# Fitting an antibody to a helical patch of transcription-repair coupling factor

How does an antibody grip a surface that water already suits so well? This site on bacterial transcription-repair coupling factor is mostly helical and rich in glutamine and glutamate, with valines and a few aromatic rings among them. A binder has to cover the greasy parts while replacing the hydrogen bonds of any polar group it buries.

Target sequence: MFVHHVFFWLSNAGSAEDRAQLLEGLNSLKEIEEIRQLHIGVPADTNRPVIDSSYEFSLLMLFESKEAHDAYQVHPVHQEFVQKCSSLWSKVVIYDAVEA

Starting antibody Fv: VH: EVQLVESGGGLVQPGGSLRLSCAASGFQVEFSAINWVRQAPGKGLEWVGEISNILTGETTHYAESVKGRFTISRDDSKNSLYLQMNSLKTEDTAVYYCARILAFQSYSKGSNANKDPWGQGTTVTVSS VL: DIVMTQTPLSLSVTPGQPASISCKSSQSLVDKYGFTYLNWVLQKPGQSPQRLIYEASKRASGVPDRFSGSGSGTDFTLKISRVEAEDVGVYYCMQLRELITFGQGTKLEIK

Modelled complex:
Amino acid sequence: MFVHHVFFWLSNAGSAEDRAQLLEGLNSLKEIEEIRQLHIGVPADTNRPVIDSSYEFSLLMLFESKEAHDAYQVHPVHQEFVQKCSSLWSKVVIYDAVEA
Amino acid sequence: EVQLVESGGGLVQPGGSLRLSCAASGFQVEFSAINWVRQAPGKGLEWVGEISNILTGETTHYAESVKGRFTISRDDSKNSLYLQMNSLKTEDTAVYYCARILAFQSYSKGSNANKDPWGQGTTVTVSS
Amino acid sequence: DIVMTQTPLSLSVTPGQPASISCKSSQSLVDKYGFTYLNWVLQKPGQSPQRLIYEASKRASGVPDRFSGSGSGTDFTLKISRVEAEDVGVYYCMQLRELITFGQGTKLEIK
Repeated sequence: MFVHHVFFWLSNAGSAEDRAQLLEGLNSLKEIEEIRQLHIGVPADTNRPVIDSSYEFSLLMLFESKEAHDAYQVHPVHQEFVQKCSSLWSKVVIYDAVEA
Repeated sequence: EVQLVESGGGLVQPGGSLRLSCAASGFQVEFSAINWVRQAPGKGLEWVGEISNILTGETTHYAESVKGRFTISRDDSKNSLYLQMNSLKTEDTAVYYCARILAFQSYSKGSNANKDPWGQGTTVTVSS
Repeated sequence: DIVMTQTPLSLSVTPGQPASISCKSSQSLVDKYGFTYLNWVLQKPGQSPQRLIYEASKRASGVPDRFSGSGSGTDFTLKISRVEAEDVGVYYCMQLRELITFGQGTKLEIK
């Protein structure tokens, strides 16, 4: 199992329109067959110093393998998503993980 | 304002090397695929190569005519790209453009997000 | 490589009259998700290229509505309903389904 976890920060923090458009783009990724599981989240209502809740969206994806993740990376729907949405974010942080 | 600006063109002998630069402003180059396109005197446009964005693996691709001789790299800290040209031939003589070429319209409604900036071009002349 | 073939290679048009440029690709430019990877660009004299049409039929921002694109699969058309003096230059179709390739270009002139 390959975990691909992406966090997004808006260019225009507080823009309801930009937020809605980014969410629409994230939902379009659901049609990509290589993704075994997909979760789109927002910061939970937790507030300890160790918790980073500064991001706008959390995109968690599970793939059967690194090869499936690599196929996702070049997938036409993913490329469309990046091209349509990249102006909406100012920062992206990615954590990739495999079983320990 | 979204801009790409090429530099580094000049006169070089066959077999020589030259490095072109492409400086971006108004957008983050790392989140875009950026292309090199050339135009020989009196001819049409010819794609040279690309570097993909960091979200799709940051891979490079080249036209067969330049593969193995040309290398594209990106320096995100300078918001810039480079085209290293080695083993130059007279048929490489052209104006070289860097370009962000979009297949789709951005959801962002700002004029910058939906621009296809092409630089002004830099001239490379390969002759004895 | 996908080969892009434009016709005609040159047009001479009276101001106010329509113009039409054809572009054919050697392979389909539509993928299984329905995306069409065809752009039209214009290179005006002494200028860098600029996008006119993306996705075969959608006008880029700031492009006048006298420009329209149509077609699907392998056959595409750019139309200018009424040519103006500012429309002179070389028109290219280009495909983005694979490694980018351009048509040969169509030079539009005012007669």

Every structure and outcome here comes from prediction, and none from a binding experiment. Numbering is sequential along each chain, with VH and VL marking the antibody's heavy and light variable domains.

## 1. VH p.Ala103Thr, VH p.Tyr107Gln and VL p.Asp31Ile

Problem: The VH Ala103 backbone hydrogen-bonds to target Gln83, VH Tyr107 lies against target Gln21, Glu24, Lys84 and Cys85, and VL Asp31 grazes target Pro76. What does replacing all three do?

Solution: Predicted affinity holds about level, and the starting design stays. VH Gln107 only brushes target Glu24, and VH Lys109 loses its salt bridge. New packing may compensate: VL Ile31 on target Pro76, and VH Phe31 on target Ser86.

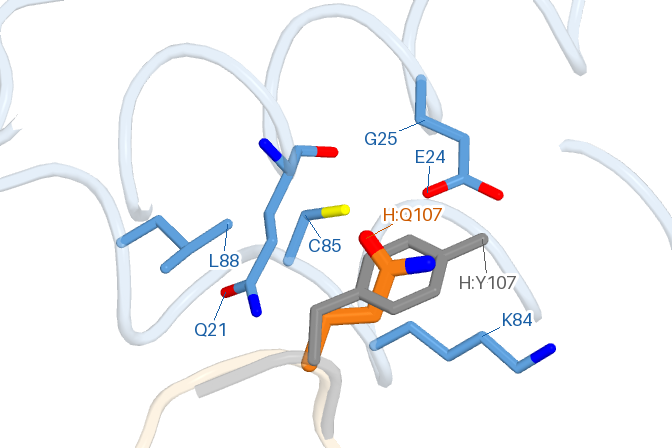
VH p.Tyr107Gln, old side chain gray and new orange, with target residues including Gln21, Glu24 and Lys84 in blue. Each close-up shows one of several predicted models, with close polar atoms joined by dashes; the discussion ignores those that don't recur across predictions.

## 2. VH p.Ala103Thr and p.Lys109Pro

Problem: VH Ala103 bonds to target Gln83, and VH Lys109 forms a salt bridge with target Glu17. How do threonine and proline compare?

Solution: The modelled interaction gets much weaker, with no reliable placement of the antibody. Mutant 1 tolerates both the threonine and the bridge's loss, so proline's constraint on the loop is the likelier cause.

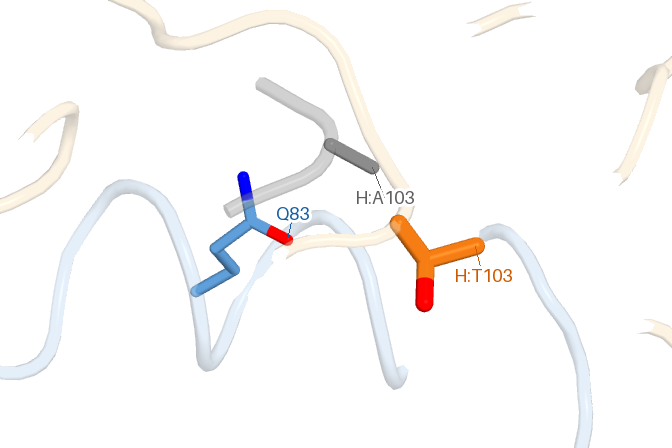
VH p.Ala103Thr beside target Gln83.

## 3. VH p.Ala33Pro and p.Thr56Ser

Problem: VH Ala33 has no lasting target contact, while VH Thr56 skims target Gln73, Val74, His78 and Gln79. What happens when both change?

Solution: The pair is expected to enhance affinity and is carried forward. VH Ser56 hydrogen-bonds to the target Gln73 backbone, VH Pro33 grazes target Gln83, and VH Tyr107 gains a hydrogen bond to target Glu24. The added bonds may explain the gain, but neither mutation is tested alone.

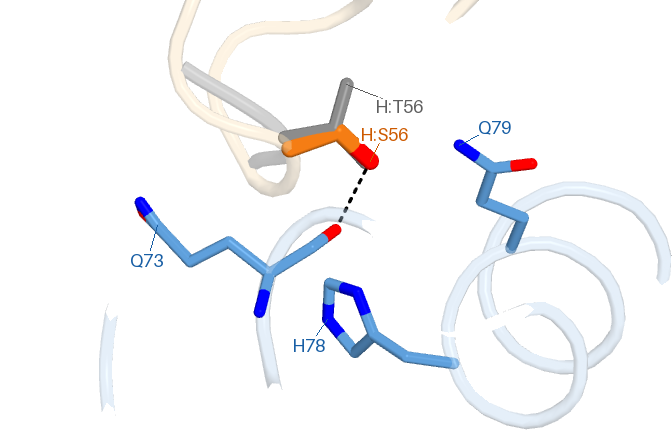
VH p.Thr56Ser near target Gln73, His78 and Gln79.

## 4. VH p.Glu58Gly, VH p.Ser106Ala and VL p.Phe35Tyr

Problem: VH Glu58 has no regular target partner, VH Ser106 hydrogen-bonds to target Ser87 and the Lys84 backbone, and VL Phe35 covers target Pro76, Val77 and Glu80. How does this trio fare?

Solution: It is expected to reduce affinity sharply, and no dependable complex emerges. Alanine lacks serine's hydrogen-bonding hydroxyl, a plausible cause, though glycine could also loosen CDR-H2.

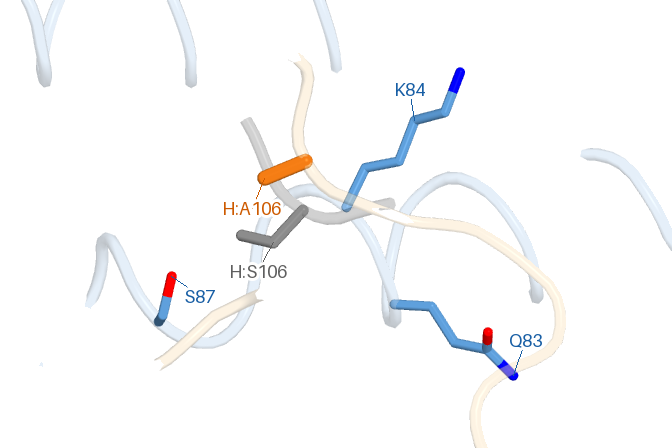
VH p.Ser106Ala, overlaid on the earlier design's pose, with target Gln83, Lys84 and Ser87.

## 5. VH p.Asn53Trp, p.Phe104Gln and p.Ser106Trp

Problem: VH Asn53 brushes target Val82, VH Phe104 rests on target Glu80, Gln83 and Lys84, and VH Ser106 bonds to target Lys84 and Ser87. What comes of redistributing the aromatic rings?

Solution: The modelled interaction becomes far weaker, and its geometry is uncertain. Losing the phenylalanine ring or the serine hydroxyl could be responsible, as could crowding by either tryptophan.

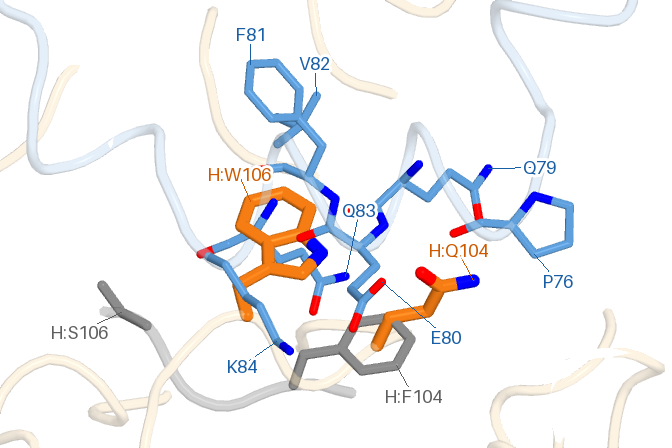
VH p.Phe104Gln and p.Ser106Trp, overlaid on the earlier design's pose, near target Glu80, Gln83 and Lys84.

## 6. VH p.Ile34Met, VH p.Gly110Asn and VL p.Ile100Tyr

Problem: None of these three antibody residues consistently touches the target. Does changing them matter?

Solution: The modelled interaction gets stronger, and all three mutations join the best design so far. The new residues make no lasting target contacts either, so contacts leave the gain unexplained.

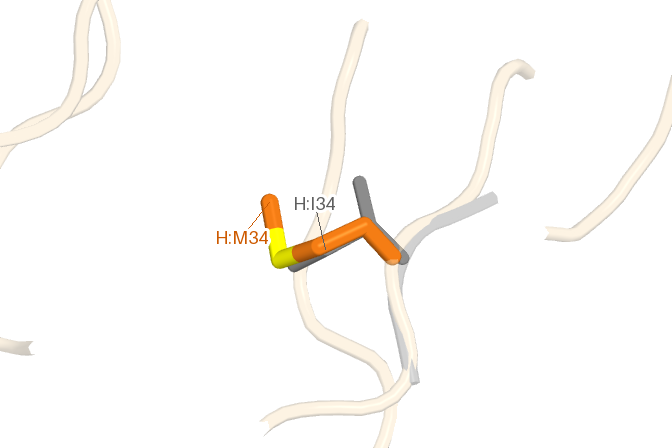
VH p.Ile34Met, with no target residue close enough to draw.

## 7. VH p.Ser108Lys and VL p.Tyr33Asn

Problem: VH Ser108 skims target Gln21, Lys84, Ser87 and Leu88. VL Tyr33 covers target His75, Pro76 and Val77, hydrogen-bonding to the histidine. What do lysine and asparagine bring?

Solution: Expected affinity changes little, and neither is kept. VH Lys108 forms a salt bridge with target Asp18 and leans on target Leu88, while VL Asn33 loses the tyrosine's contacts. Gain and loss may cancel.

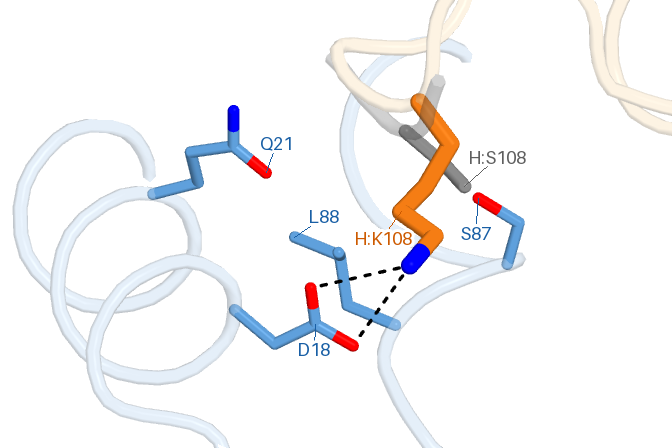
VH p.Ser108Lys with target Asp18, Gln21, Ser87 and Leu88.

## 8. VH p.Gln28Tyr and VL p.Phe35Tyr

Problem: VH Gln28 hydrogen-bonds to the target Ser90 backbone, and VL Phe35 sits against target Pro76, Val77 and Glu80. What if both become tyrosine?

Solution: The modelled interaction is about as strong as before, so the pair is left behind. VH Tyr28 trades the hydrogen bond for packing, while VL Tyr35 keeps its ring contacts and adds a hydrogen bond to target Glu80, possibly an even exchange.

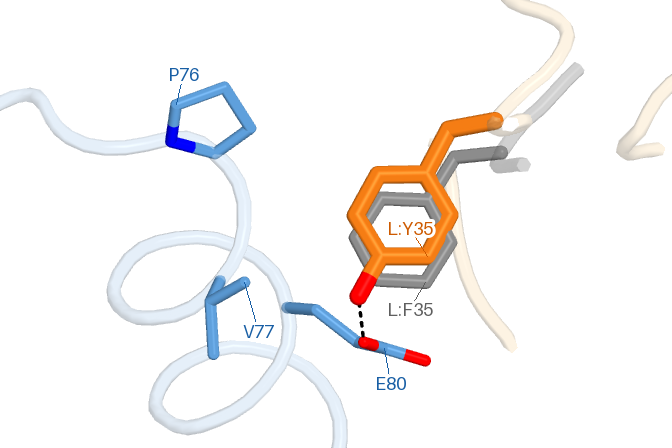
VL p.Phe35Tyr against target Pro76, Val77 and Glu80.

## 9. VH p.Asn53Asp

Problem: VH Asn53 makes only glancing contact with target Val82. What does a negatively charged residue of similar shape do?

Solution: This mutation is expected to enhance affinity and is retained. The aspartate still only grazes target Val82, but nearby VH Leu55 gains a backbone hydrogen bond to target Gln73 and packing against target Val92. The benefit may be indirect, through how CDR-H2 sits.

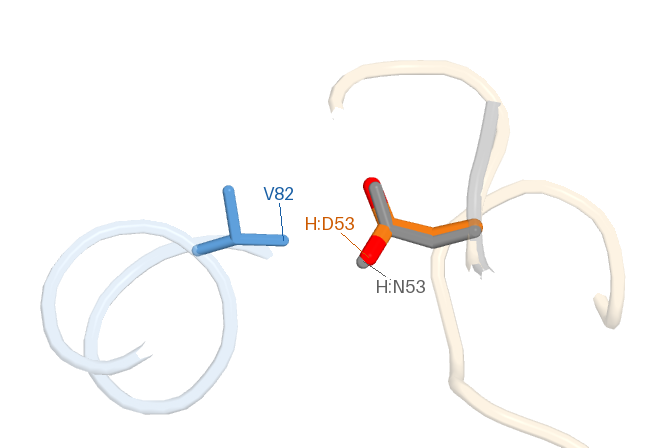
VH p.Asn53Asp near target Val82.

## 10. VH p.Leu102Gln

Problem: VH Leu102 rests against target Gln83. How does a polar side chain compare?

Solution: Predicted affinity is much the same, and leucine stays. Glutamine packs against the same partner, suggesting that this contact need not be hydrophobic, although VH Leu55 loses its packing with target Val92.

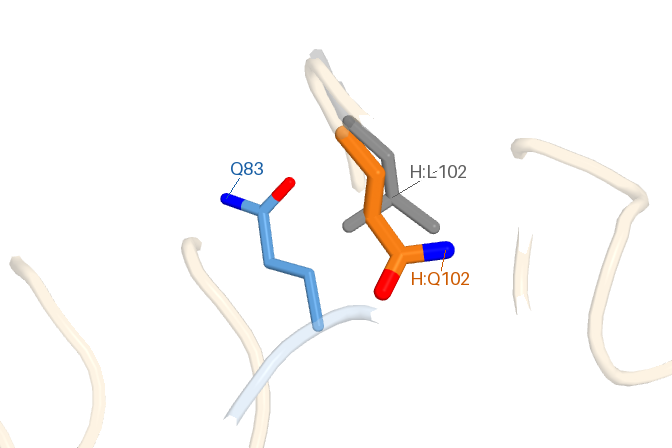
VH p.Leu102Gln beside target Gln83.

## 11. VH p.Ser108Asp

Problem: VH Ser108 lightly touches target Gln21, Lys84, Ser87 and Leu88. What follows from adding a negative charge?

Solution: The modelled interaction hardly shifts in strength, and serine remains. Aspartate makes the same faint contacts. The salt bridge from VH Lys109 to target Glu17 disappears, suggesting that it contributes little.

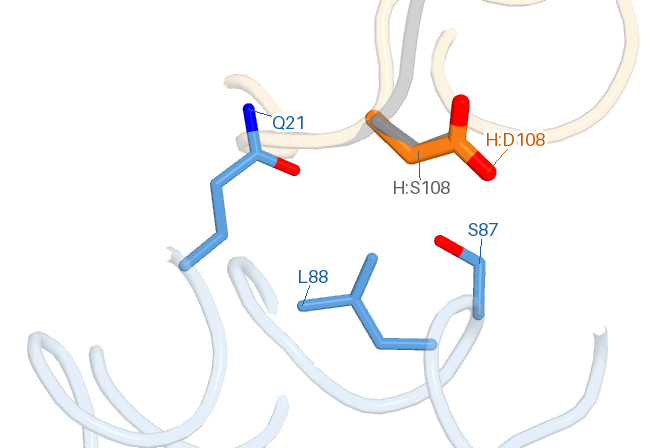
VH p.Ser108Asp with target Gln21, Ser87 and Leu88.

## 12. VH p.Leu55Pro

Problem: VH Leu55 nestles against target Val82, Trp89 and Val92, and its backbone bonds to target Gln73. What does proline do here?

Solution: It is expected to reduce affinity greatly. The backbone bond and contact with target Val82 survive, but packing against target Trp89 and Val92 is gone. Proline probably lacks the reach to cover this hydrophobic patch, and may also strain the loop.

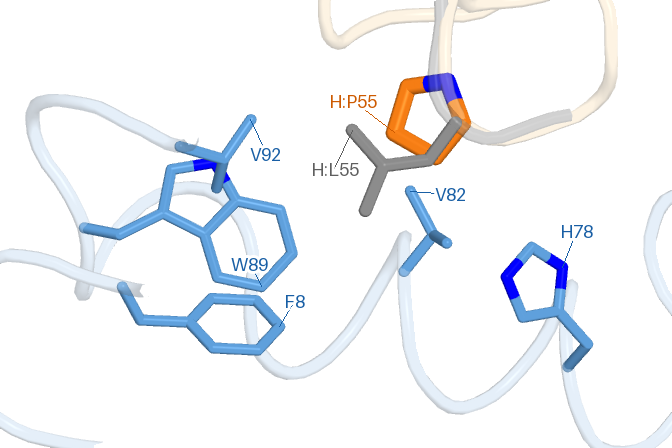
VH p.Leu55Pro among target Phe8, His78, Val82, Trp89 and Val92.

## 13. VH p.Ser56Phe and p.Gln105Glu

Problem: VH Ser56 now only skims target Gln73, Val74, His78 and Val82, while VH Gln105 grazes target Lys84. What do a ring and a charge change?

Solution: The modelled interaction gets much weaker, even though VH Phe56 packs against target Gln73, His78, Gln79 and Val82. VH Glu105 still just grazes the lysine. The ring might bury polar groups without satisfying them, but either mutation could be responsible.

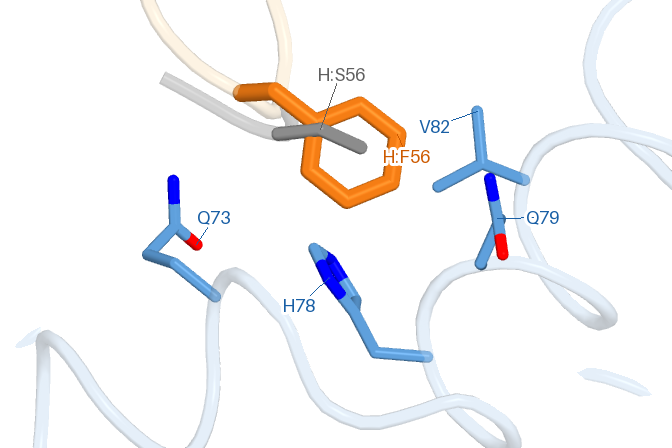
VH p.Ser56Phe with target Gln73, His78, Gln79 and Val82.

## 14. VH p.Ser108Lys and VL p.Phe35Tyr

Problem: VH Ser108 brushes target Gln21, Lys84, Ser87 and Leu88, and VL Phe35 covers target Pro76, Val77 and Glu80. How do these previously seen mutations behave together?

Solution: Expected affinity stays roughly level, and neither is adopted. The salt bridge to target Asp18 and hydrogen bond to target Glu80 reappear. However, VH Tyr107 loses its backbone bond to target Gln21 and VH Lys109 its salt bridge, perhaps offsetting them.

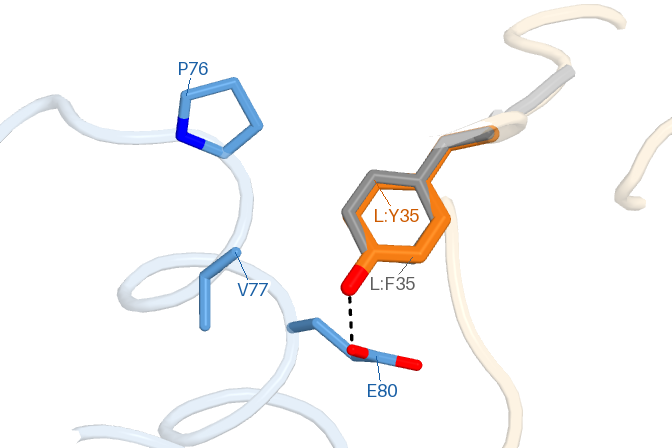
VL p.Phe35Tyr beside target Pro76, Val77 and Glu80.

## 15. VH p.Gly57Lys, p.Ser106Ile and p.Ala113Asp

Problem: VH Gly57 grazes target Gln73, VH Ser106 bonds to target Lys84 and Ser87, and VH Ala113 brushes target Ser87. What happens with three larger residues?

Solution: Together they are expected to reduce affinity substantially. VH Ile106 loses the serine's hydrogen bonds, VH Lys57 makes only faint contacts, and VH Asp113 makes no lasting ones. VH Leu55 and Tyr107 also shed contacts. The missing hydroxyl is a suspect, as in mutants 4 and 5, but is never isolated.

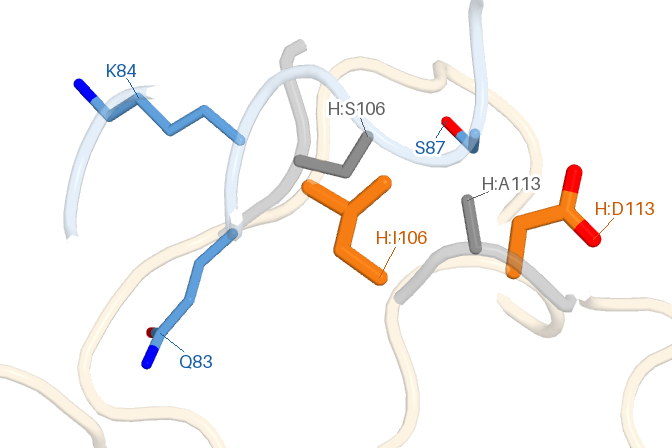
VH p.Ser106Ile and p.Ala113Asp near target Gln83, Lys84 and Ser87.

## What this target wants from a binder

Mutant 9 is the overall best, with a far stronger modelled interaction than the start. It carries VH p.Ala33Pro, p.Ile34Met, p.Asn53Asp, p.Thr56Ser and p.Gly110Asn, plus VL p.Ile100Tyr.

Final sequence: VH: EVQLVESGGGLVQPGGSLRLSCAASGFQVEFSPMNWVRQAPGKGLEWVGEISDILSGETTHYAESVKGRFTISRDDSKNSLYLQMNSLKTEDTAVYYCARILAFQSYSKNSNANKDPWGQGTTVTVSS VL: DIVMTQTPLSLSVTPGQPASISCKSSQSLVDKYGFTYLNWVLQKPGQSPQRLIYEASKRASGVPDRFSGSGSGTDFTLKISRVEAEDVGVYYCMQLRELYTFGQGTKLEIK

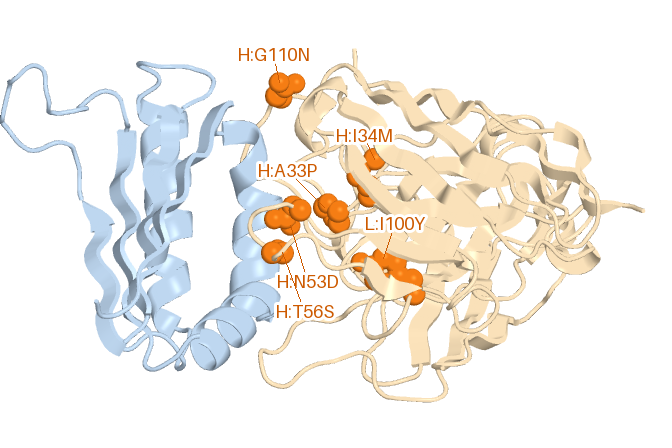
The final complex, target pale blue and antibody pale orange, with side chains that differ from the start as orange spheres.

The predictions favor a hydrophobic side chain with leucine's reach at VH 55, covering target Val82, Trp89 and Val92, with aspartate nearby at VH 53. In CDR-H3, they favor backbone hydrogen bonds to target Gln83 and Lys84 and, apparently, a small hydroxyl side chain at VH 106. Aromatic rings at VH 104 and 107 and VL 33 and 35 cover the helical surface, although those at VH 107 and VL 33 can be lost when other contacts are gained.

VH 102 and 108 appear tolerant, and swapping salt bridges does little for predicted affinity. The predictions argue against proline at VH 55 and, less certainly because other mutations come along, against proline at VH 109, a bulky ring at VH 56 and replacing VH Ser106.